Fitting an antibody to the helices of a fungal protein

How can antibody loops grip a helical surface where arginines and acidic side chains lie among leucine, isoleucine and tyrosines? Charged groups need partners to replace the water they lose, while nonpolar groups need a close fit. This is the problem posed by a Cyanovirin-N domain-containing protein from Zymoseptoria tritici.

Target sequence: MAPIFTYAVAALAFAQSAYAVVYAARCKFGNPLVQNNRITRAVCDLTNEHTTKDGSWHYVEVDNECKYLAGDNPRDQPGWAVFVKYCTYYKGVPDA

Starting antibody Fv: VH: QVQLQESGPGLVKPSETLSLTCAVSGYSISGTATWGWIRQPPGKGLEWIGSIYALQSTKYNPSLKSRVTISVDTSKNQFSLKLSSVTAADTAVYYCAGFDLVIGGNFNWGQGTLVTVSS VL: QSVLTQPPSVSAAPGQKVTISCSGSSSNSGDDYFSWYQQLPGTAPKKLIYDDNKRASGIPDRFSGSKSGTSATLGITGLQTGDEADYYCGTEYSGTKAVFGGGTKLEIK

Co-folded model of the target and the binder:
């Protein structure tokens, strides 16, 4: 699936950020750690609700993935901190 | 065993605020569940009112959104519903419910409480 | 527009089997976990099925649930006169919302 928002951020970052990369975040549980789809969707929706960046967070049901846009480091996107907050509230391990 | 129990006034005057509380026993409200309210007007189907996630994030039925507030009191292990500016159309049996996002939705609803909106 | 569609009624004889359908729209149902509720006359709804196909505590295995795409199905075998009730499907609090179907009246004839 091609990234929908690959080009969203270019103007604000002196063209250095002309390309945005699509990443997937997940909330994992158990031993071994595996993604819990219900929680990952809930945390994804909560993250989207609490962020206003163009890298909007959205859950893609066909892939069971919480997709978002970031630069070269998936964890530098401001929404990552929000994802971490809610995932850990539910006793999960955040991963991106 | 988890039990949920609604409480509050059974009669509310039009234009006033309907206020209900759900007491949760056998389960910590600060656990991994979401909490919500459902209503059923006499002789009609079930209508979701709203839910609260992570003790603070709320989602409301769009048809009610401007009039609904759901909140949690962790010290009392309770959550509540306020529905403002009520009319006769808000007469219904009100149920509280919980759903554990980690282990699944195997909770019984509360038994329900009838709230009549009448002058 | 209703998000979840159920037939208004179904009927069957004692001992038979019945299925009750719950059809969702593309906007909200393919990604939700389905539940099923039984409401006997004059009583609160009782959860039968959660997470699409898991029986609630104390529910006999003649009740079953399944999901295919955006649709869910409640199956009841070995029908008993005590099964005469209204049956609702609902989506669980799976991230964004909970919605209910309009209900199906099961008549045992």
């Amino acid at each position: 699936m091609a990234p929908i928002f690959t080009y969203a951020v270019a103007a604000l970052a002196f063209a250095q950020s002309a390309y945005a990369v699509v990443y997937a975040a997940r909330c994992k549980f158990g031993n071994p750690l595996v993604q819990n789809n219900r929680i990952t969707r809930a945390v994804c929706d909560l993250t989207n609700e609490h962020t206003t960046k163009d890298g909007s967070w959205h859950y893609v049901e066909v892939d069971n993935e919480c997709k978002y846009l970031a630069g070269d480091n998936p964890r530098d996107q401001p929404g990552w901190a929000v994802f971490v907050k809610y995932c850990t509230y539910y006793k999960g391990v955040p991963d991106a | 065993q988890v039990q949920l129990q609604e409480s509050g006034p059974g009669l509310v005057k039009p234009s006033e605020t309907l206020s209900l509380t759900c007491a949760v026993s056998g389960y910590s409200i600060s656990g991994t569940a979401t909490w919500g309210w459902i209503r059923q007007p006499p002789g009609k189907g079930l209508e979701w009112i709203g839910s609260i996630y992570a003790l603070q994030s709320t989602k409301y039925n769009p048809s009610l959104k401007s009039r609904v507030t759901i909140s949690v009191d962790t010290s009392k292990n309770q959550f509540s519903l306020k529905l403002s500016s009520v009319t006769a159309a808000d007469t219904a049996v009100y149920y509280c419910a919980g759903f554990d996002l980690v282990i699944g939705g195997n909770f019984n609803w509360g038994q329900g409480t009838l709230v009549t909106v009448s002058s | 527009q209703s998000v979840l569609t159920q037939p208004p009624s179904v009927s069957a004889a004692p001992g038979q089997k019945v299925t009750i359908s719950c059809s969702g729209s593309s906007s909200n149902s393919g990604d939700d976990y389905f539940s099923w509720y039984q409401q006997l006359p004059g009583t609160a709804p009782k959860k039968l099925i959660y997470d699409d196909n898991k029986r609630a505590s104390g529910i006999p295995d003649r009740f079953s649930g399944s999901k295919s795409g955006t649709s869910a199905t409640l199956g009841i075998t070995g029908l008993q006169t005590g099964d005469e009730a209204d049956y609702y499907c609902g989506t669980e609090y799976s991230g964004t919302k909970a919605v209910f179907g309009g209900g199906t009246k099961l008549e045992i004839k």

Binder residues are marked HC (heavy chain) or LC (light chain) and numbered sequentially along each chain; unmarked residues belong to the target. The structures are computed and every binding outcome is inferred from them, with nothing measured. Each trial modifies the baseline, the best design so far, and only a predicted improvement is carried forward.

1. What does threonine in place of LC Gly95, in CDR-L3, do? Prediction: binding is essentially unchanged. Glycine has no steady contact, whereas threonine hydrogen-bonds to Asp45 and rests against Asp45 and Leu46. The added contacts bring no clear benefit, so the baseline stays.

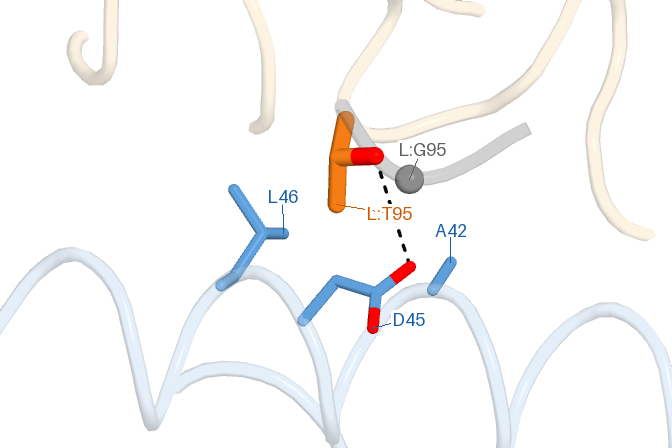
Threonine in place of LC Gly95 near Asp45 and Leu46, with the old binder overlaid on the new pose (old side chain gray, new orange, target blue). These views use one predicted model apiece and draw its polar contacts as dashes; a bond that most other predictions lack is treated as absent in the text.

2. How does valine in place of HC Leu101, in CDR-H3, fare? Prediction: the swap destabilizes the complex. Leucine lies against Arg38, Ile39 and Tyr90, but with valine no reliable pose emerges. A side chain one carbon shorter may fail to fill this patch.

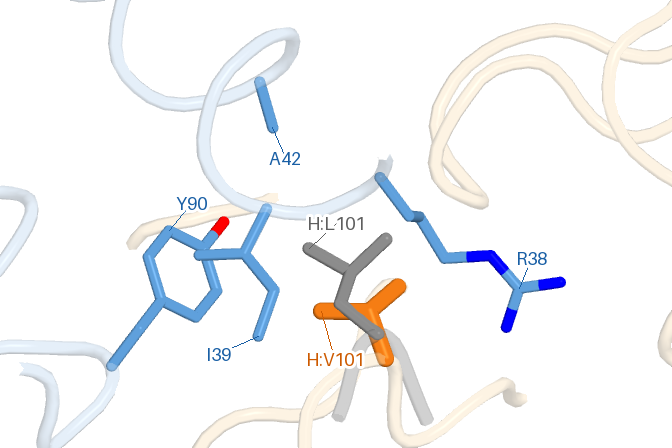
Valine in place of HC Leu101, with Arg38, Ile39 and Tyr90.

3. What follows from aspartate in place of LC Tyr33, in CDR-L1? Prediction: binding is reduced. The tyrosine packs against Arg38; with aspartate, the pose becomes uncertain. An acid might seem a natural partner for arginine, but it probably cannot replace the ring's broad surface.

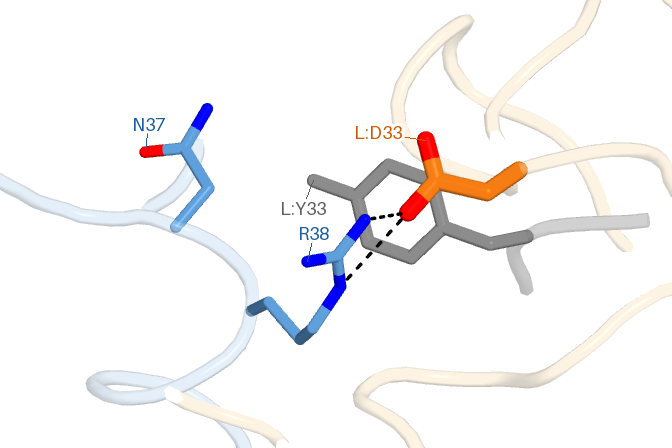
Aspartate in place of LC Tyr33, with Asn37 and Arg38.

4. Does isoleucine in place of HC Gln56, in CDR-H2, matter? Prediction: binding stays about level. Glutamine hydrogen-bonds to Tyr86, which isoleucine only grazes. That bond appears dispensable, perhaps because water serves as well.

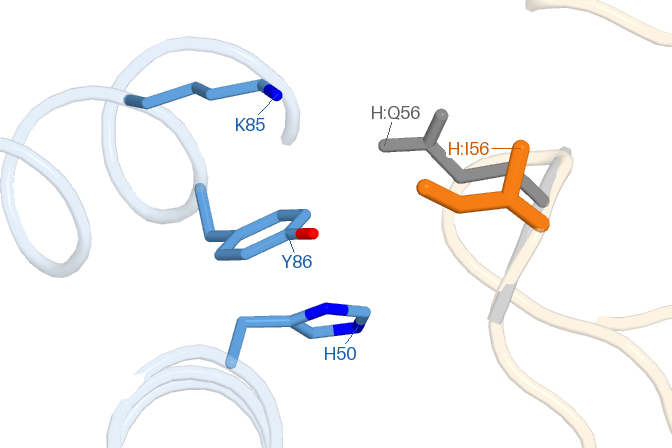
Isoleucine in place of HC Gln56, with His50, Lys85 and Tyr86.

5. What about methionine in place of HC Gly31, in CDR-H1, with serine in place of LC Thr96, in CDR-L3? Prediction: the pair weakens binding. No dependable pose remains. The glycine backbone hydrogen-bonds to Tyr89 in the baseline, while the threonine has no steady contact. A side chain at HC 31 may disturb that backbone, though neither swap is tested alone.

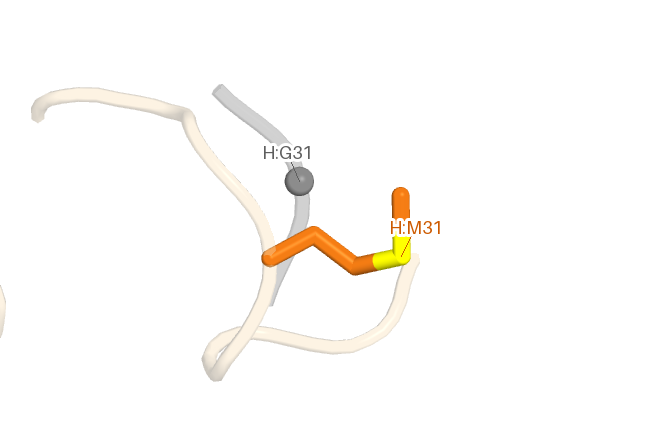
Methionine in place of HC Gly31, with no target residue near enough to draw.

6. What comes of glycine in place of HC Gln56, tryptophan in place of HC Phe99 and isoleucine in place of HC Leu101? Prediction: the complex is greatly stabilized, and this becomes the baseline. Isoleucine keeps leucine's contacts with Arg38, Ile39 and Tyr90. Glycine gives up the bond to Tyr86, and tryptophan loses phenylalanine's contact with Arg38. Elsewhere, HC Ala54 reaches Leu46 and LC Glu92 forms a salt bridge with Arg38. The loops may seat better, but no single swap can take the credit.

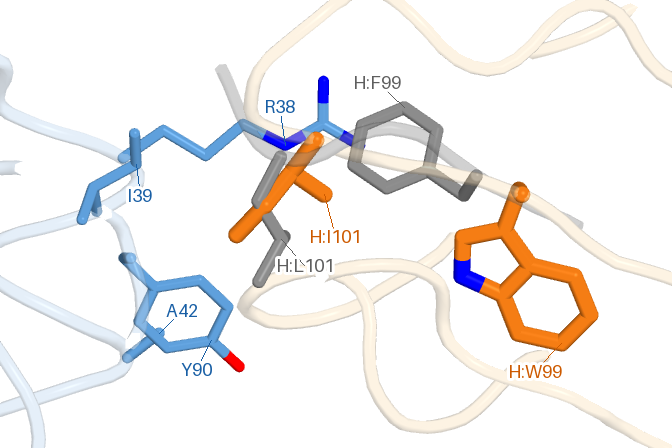
Isoleucine in place of HC Leu101 and tryptophan in place of HC Phe99, with Arg38, Ile39 and Tyr90.

7. Next, what of glycine in place of HC Ser57, leucine in place of HC Ile101 and proline in place of HC Gly105? Prediction: binding is reduced. Serine's hydrogen bond to His50 disappears, leucine retains only Tyr90, and proline brushes Arg38. The pose shifts: HC Tyr53 gains Ala42 and Asp45, but HC Ala54 leaves Leu46, Tyr86 and Tyr89. The trade seems unfavorable, whichever swap drives it.

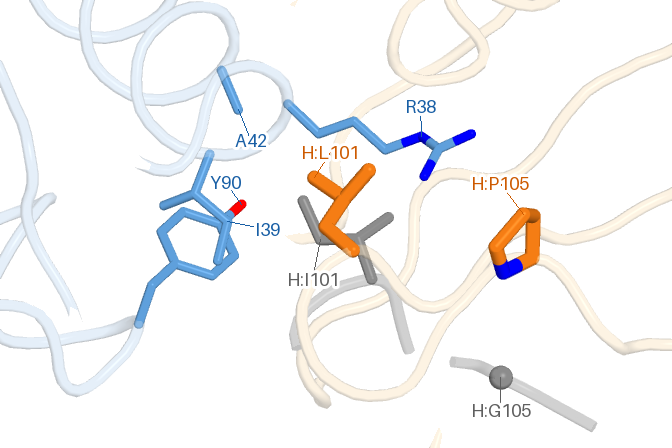
Leucine in place of HC Ile101 and proline in place of HC Gly105, with Arg38, Ile39 and Tyr90.

8. How do glycine in place of HC Ala54 and valine in place of LC Ser94 fare? Prediction: together they destabilize the complex. Alanine's methyl nestles among Leu46, Tyr86 and Tyr89, whereas glycine only skims Tyr89 and Tyr90. Valine packs against Arg38 and Ala42 but lacks serine's hydrogen bond to Arg41, and the LC Glu92 salt bridge also goes. Losing the methyl is one plausible cause.

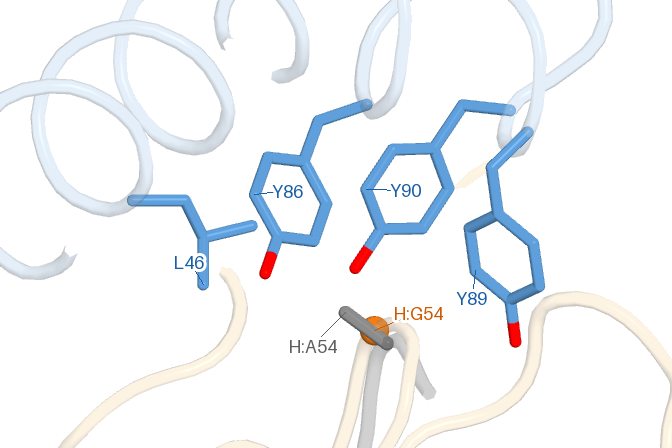
Glycine in place of HC Ala54, with Leu46, Tyr86 and Tyr89.

9. And threonine in place of LC Ser94 alone? Prediction: binding hardly changes. Threonine keeps the Ala42 contact and packs against Arg41 instead of hydrogen-bonding to it. LC Asp31 and LC Tyr93 lose their bonds to Arg41 and Asp45, respectively, while HC Thr32 gains Tyr89. This polar network apparently tolerates some rearrangement.

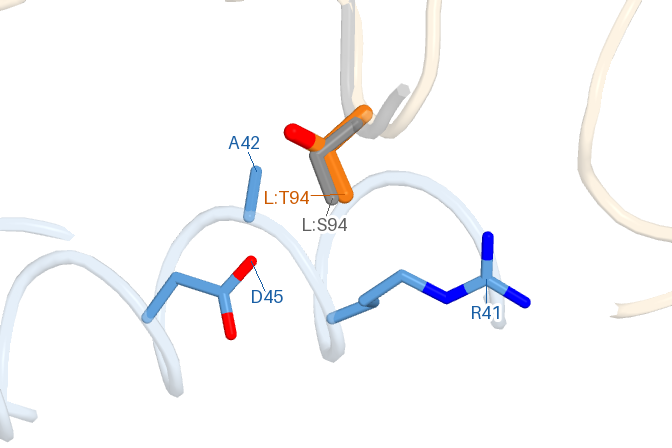
Threonine in place of LC Ser94, with Arg41, Ala42 and Asp45.

10. What happens with serine in place of HC Ala54, histidine in place of LC Asp31 and serine in place of LC Gly95? Prediction: binding falls sharply. No trustworthy pose is found. Serine may put a hydroxyl into alanine's largely nonpolar niche. Histidine replaces an acid that lies close to the like-charged Glu61 but bonds to Arg41 through its backbone, and LC Gly95 only grazes Arg38 in the baseline. The three effects cannot be separated.

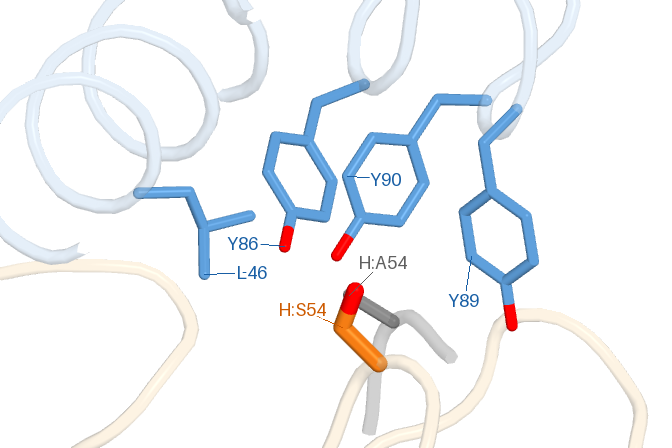
Serine in place of HC Ala54, with Leu46, Tyr86 and Tyr89.

11. What of valine in place of LC Asp32, proline in place of LC Asp51 and glutamine in place of LC Tyr93? Prediction: the complex is destabilized. Valine loses a faint contact with Arg41, and proline removes a salt bridge to Arg38. Glutamine scarcely reaches Arg41, where tyrosine packs while bonding to Asp45. Two neighboring hydrogen bonds to Arg41 also vanish, so both arginines probably end up poorly held.

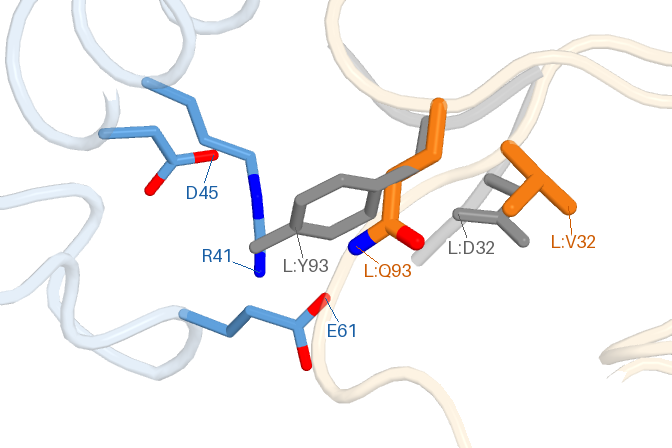
Glutamine in place of LC Tyr93 and valine in place of LC Asp32, with Arg41, Asp45 and Glu61.

12. What does leucine in place of HC Ser57, in CDR-H2, do? Prediction: binding is strongly reduced. Serine's hydrogen bond to His50 gives way to glancing contacts with Leu46, His50 and Tyr86. HC Ala54 loses Leu46, and CDR-L3 loses bonds to Arg41 and Asp45. Alongside trial 7, this suggests that a small hydroxyl side chain helps position the binder.

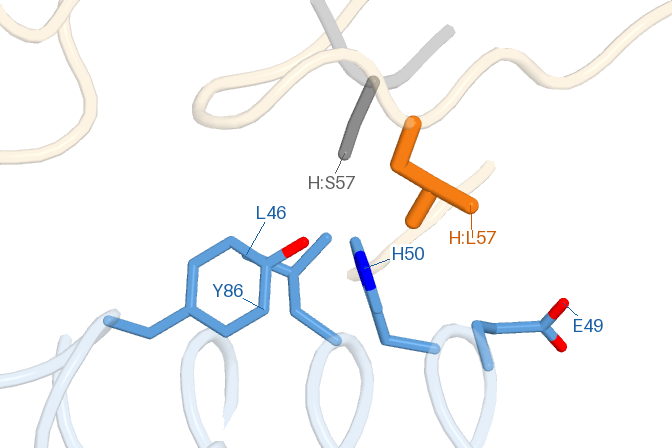
Leucine in place of HC Ser57, with Leu46, His50 and Tyr86.

13. How does asparagine in place of LC Ser94 fare? Prediction: binding is improved, giving a new baseline. Asparagine keeps the Arg41 bond and Ala42 contact, adding a bond to Asp45 and packing against Arg41. Its amide can accept from arginine while donating to aspartate, which may explain its advantage over serine and threonine.

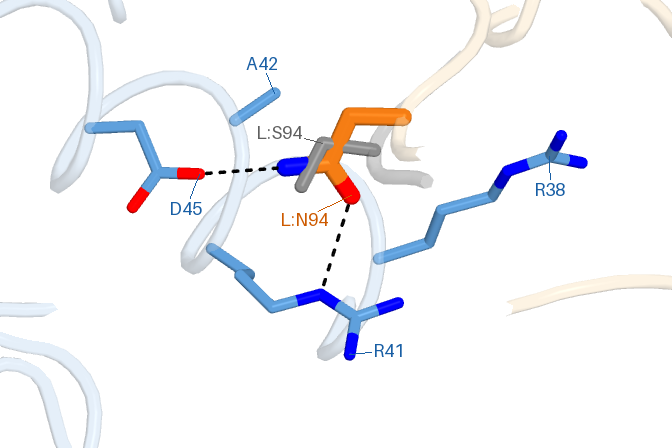
Asparagine in place of LC Ser94, with Arg41, Ala42 and Asp45.

14. What follows from leucine in place of HC Gly31, histidine in place of HC Tyr53 and threonine in place of LC Asn94? Prediction: the complex is severely destabilized. The pose cannot be placed reliably. The original residues supply a backbone bond to Tyr89, packing against Leu46, and bonds to Arg41 and Asp45, respectively. Threonine is tolerated in trial 9, so the HC swaps likely contribute.

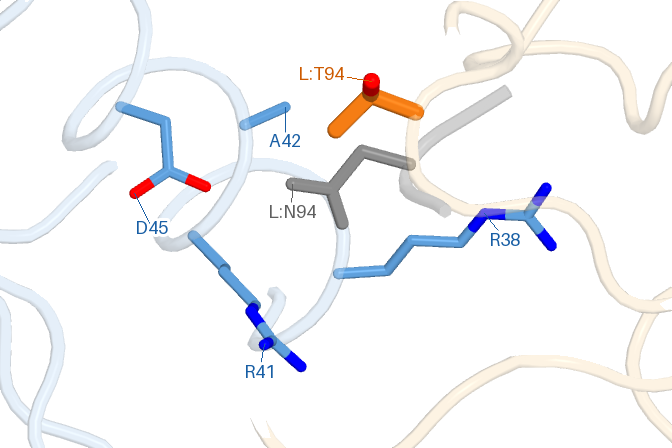
Threonine in place of LC Asn94, with Arg41, Ala42 and Asp45.

15. Do threonine in place of HC Ser30 and valine in place of LC Ala98 matter? Prediction: the pair stabilizes the complex and enters the baseline. Threonine, like serine, only brushes Tyr89, and neither residue at LC 98 has a steady target contact. The contacts do not explain this gain.

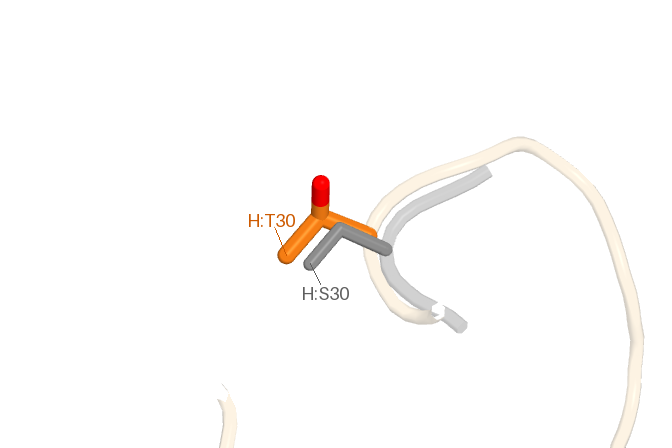
Threonine in place of HC Ser30, with no target residue near enough to draw.

16. What comes of methionine in place of HC Tyr53 and phenylalanine in place of LC Tyr33? Prediction: binding is greatly reduced. Methionine still meets Leu46 and phenylalanine still meets Arg38. Yet HC Ala54 loses Leu46 and LC Glu92 loses its salt bridge, despite new LC contacts with Arg41, Ala42 and Glu61. One or both tyrosines may hold neighboring residues in position.

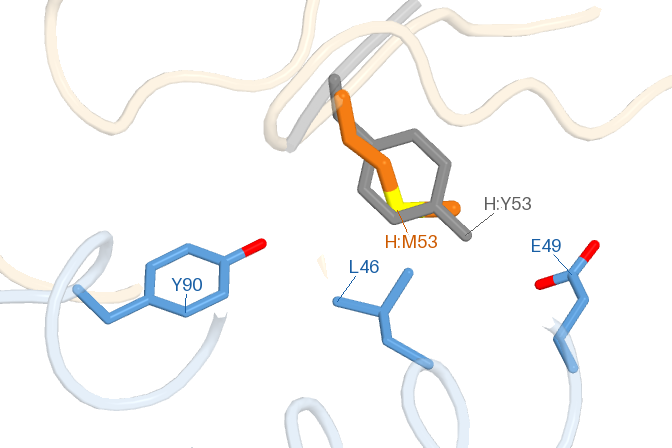
Methionine in place of HC Tyr53, with Leu46, Glu49 and Tyr90.

The best design comes from trial 15, with a confident modelled interface and predicted binding far above the start. It carries HC Thr30, HC Gly56, HC Trp99, HC Ile101, LC Asn94 and LC Val98.

Final sequences: VH: QVQLQESGPGLVKPSETLSLTCAVSGYSITGTATWGWIRQPPGKGLEWIGSIYALGSTKYNPSLKSRVTISVDTSKNQFSLKLSSVTAADTAVYYCAGWDIVIGGNFNWGQGTLVTVSS VL: QSVLTQPPSVSAAPGQKVTISCSGSSSNSGDDYFSWYQQLPGTAPKKLIYDDNKRASGIPDRFSGSKSGTSATLGITGLQTGDEADYYCGTEYNGTKVVFGGGTKLEIK

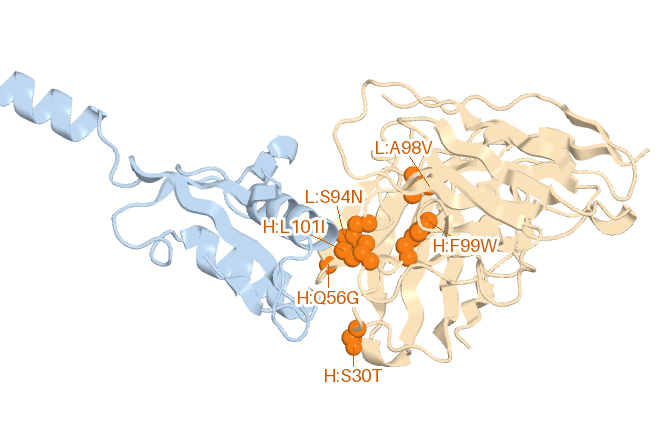
The final complex, with the target pale blue, the binder pale orange and changed side chains as orange spheres.

What does this target want? The predictions favor a branched nonpolar side chain larger than valine at HC 101, against Arg38, Ile39 and Tyr90, and alanine at HC 54, among Leu46, Tyr86 and Tyr89. Along the polar edge, they favor HC Ser57 for His50 and retain HC Lys59 opposite Glu49. Arg38 is met by LC Tyr33 and two acids, LC Asp51 and LC Glu92, while LC Tyr93 spans Arg41 and Asp45. Asparagine is preferred at LC 94, although its partner is uncertain: in the final model it bonds to Tyr90 instead.

The predictions argue against shortening HC 101, a bulky nonpolar group at HC 57, or aspartate at LC 33. On weaker evidence, from combined swaps only, they also discourage enlarging HC Gly31 or replacing HC Tyr53 or HC Ala54.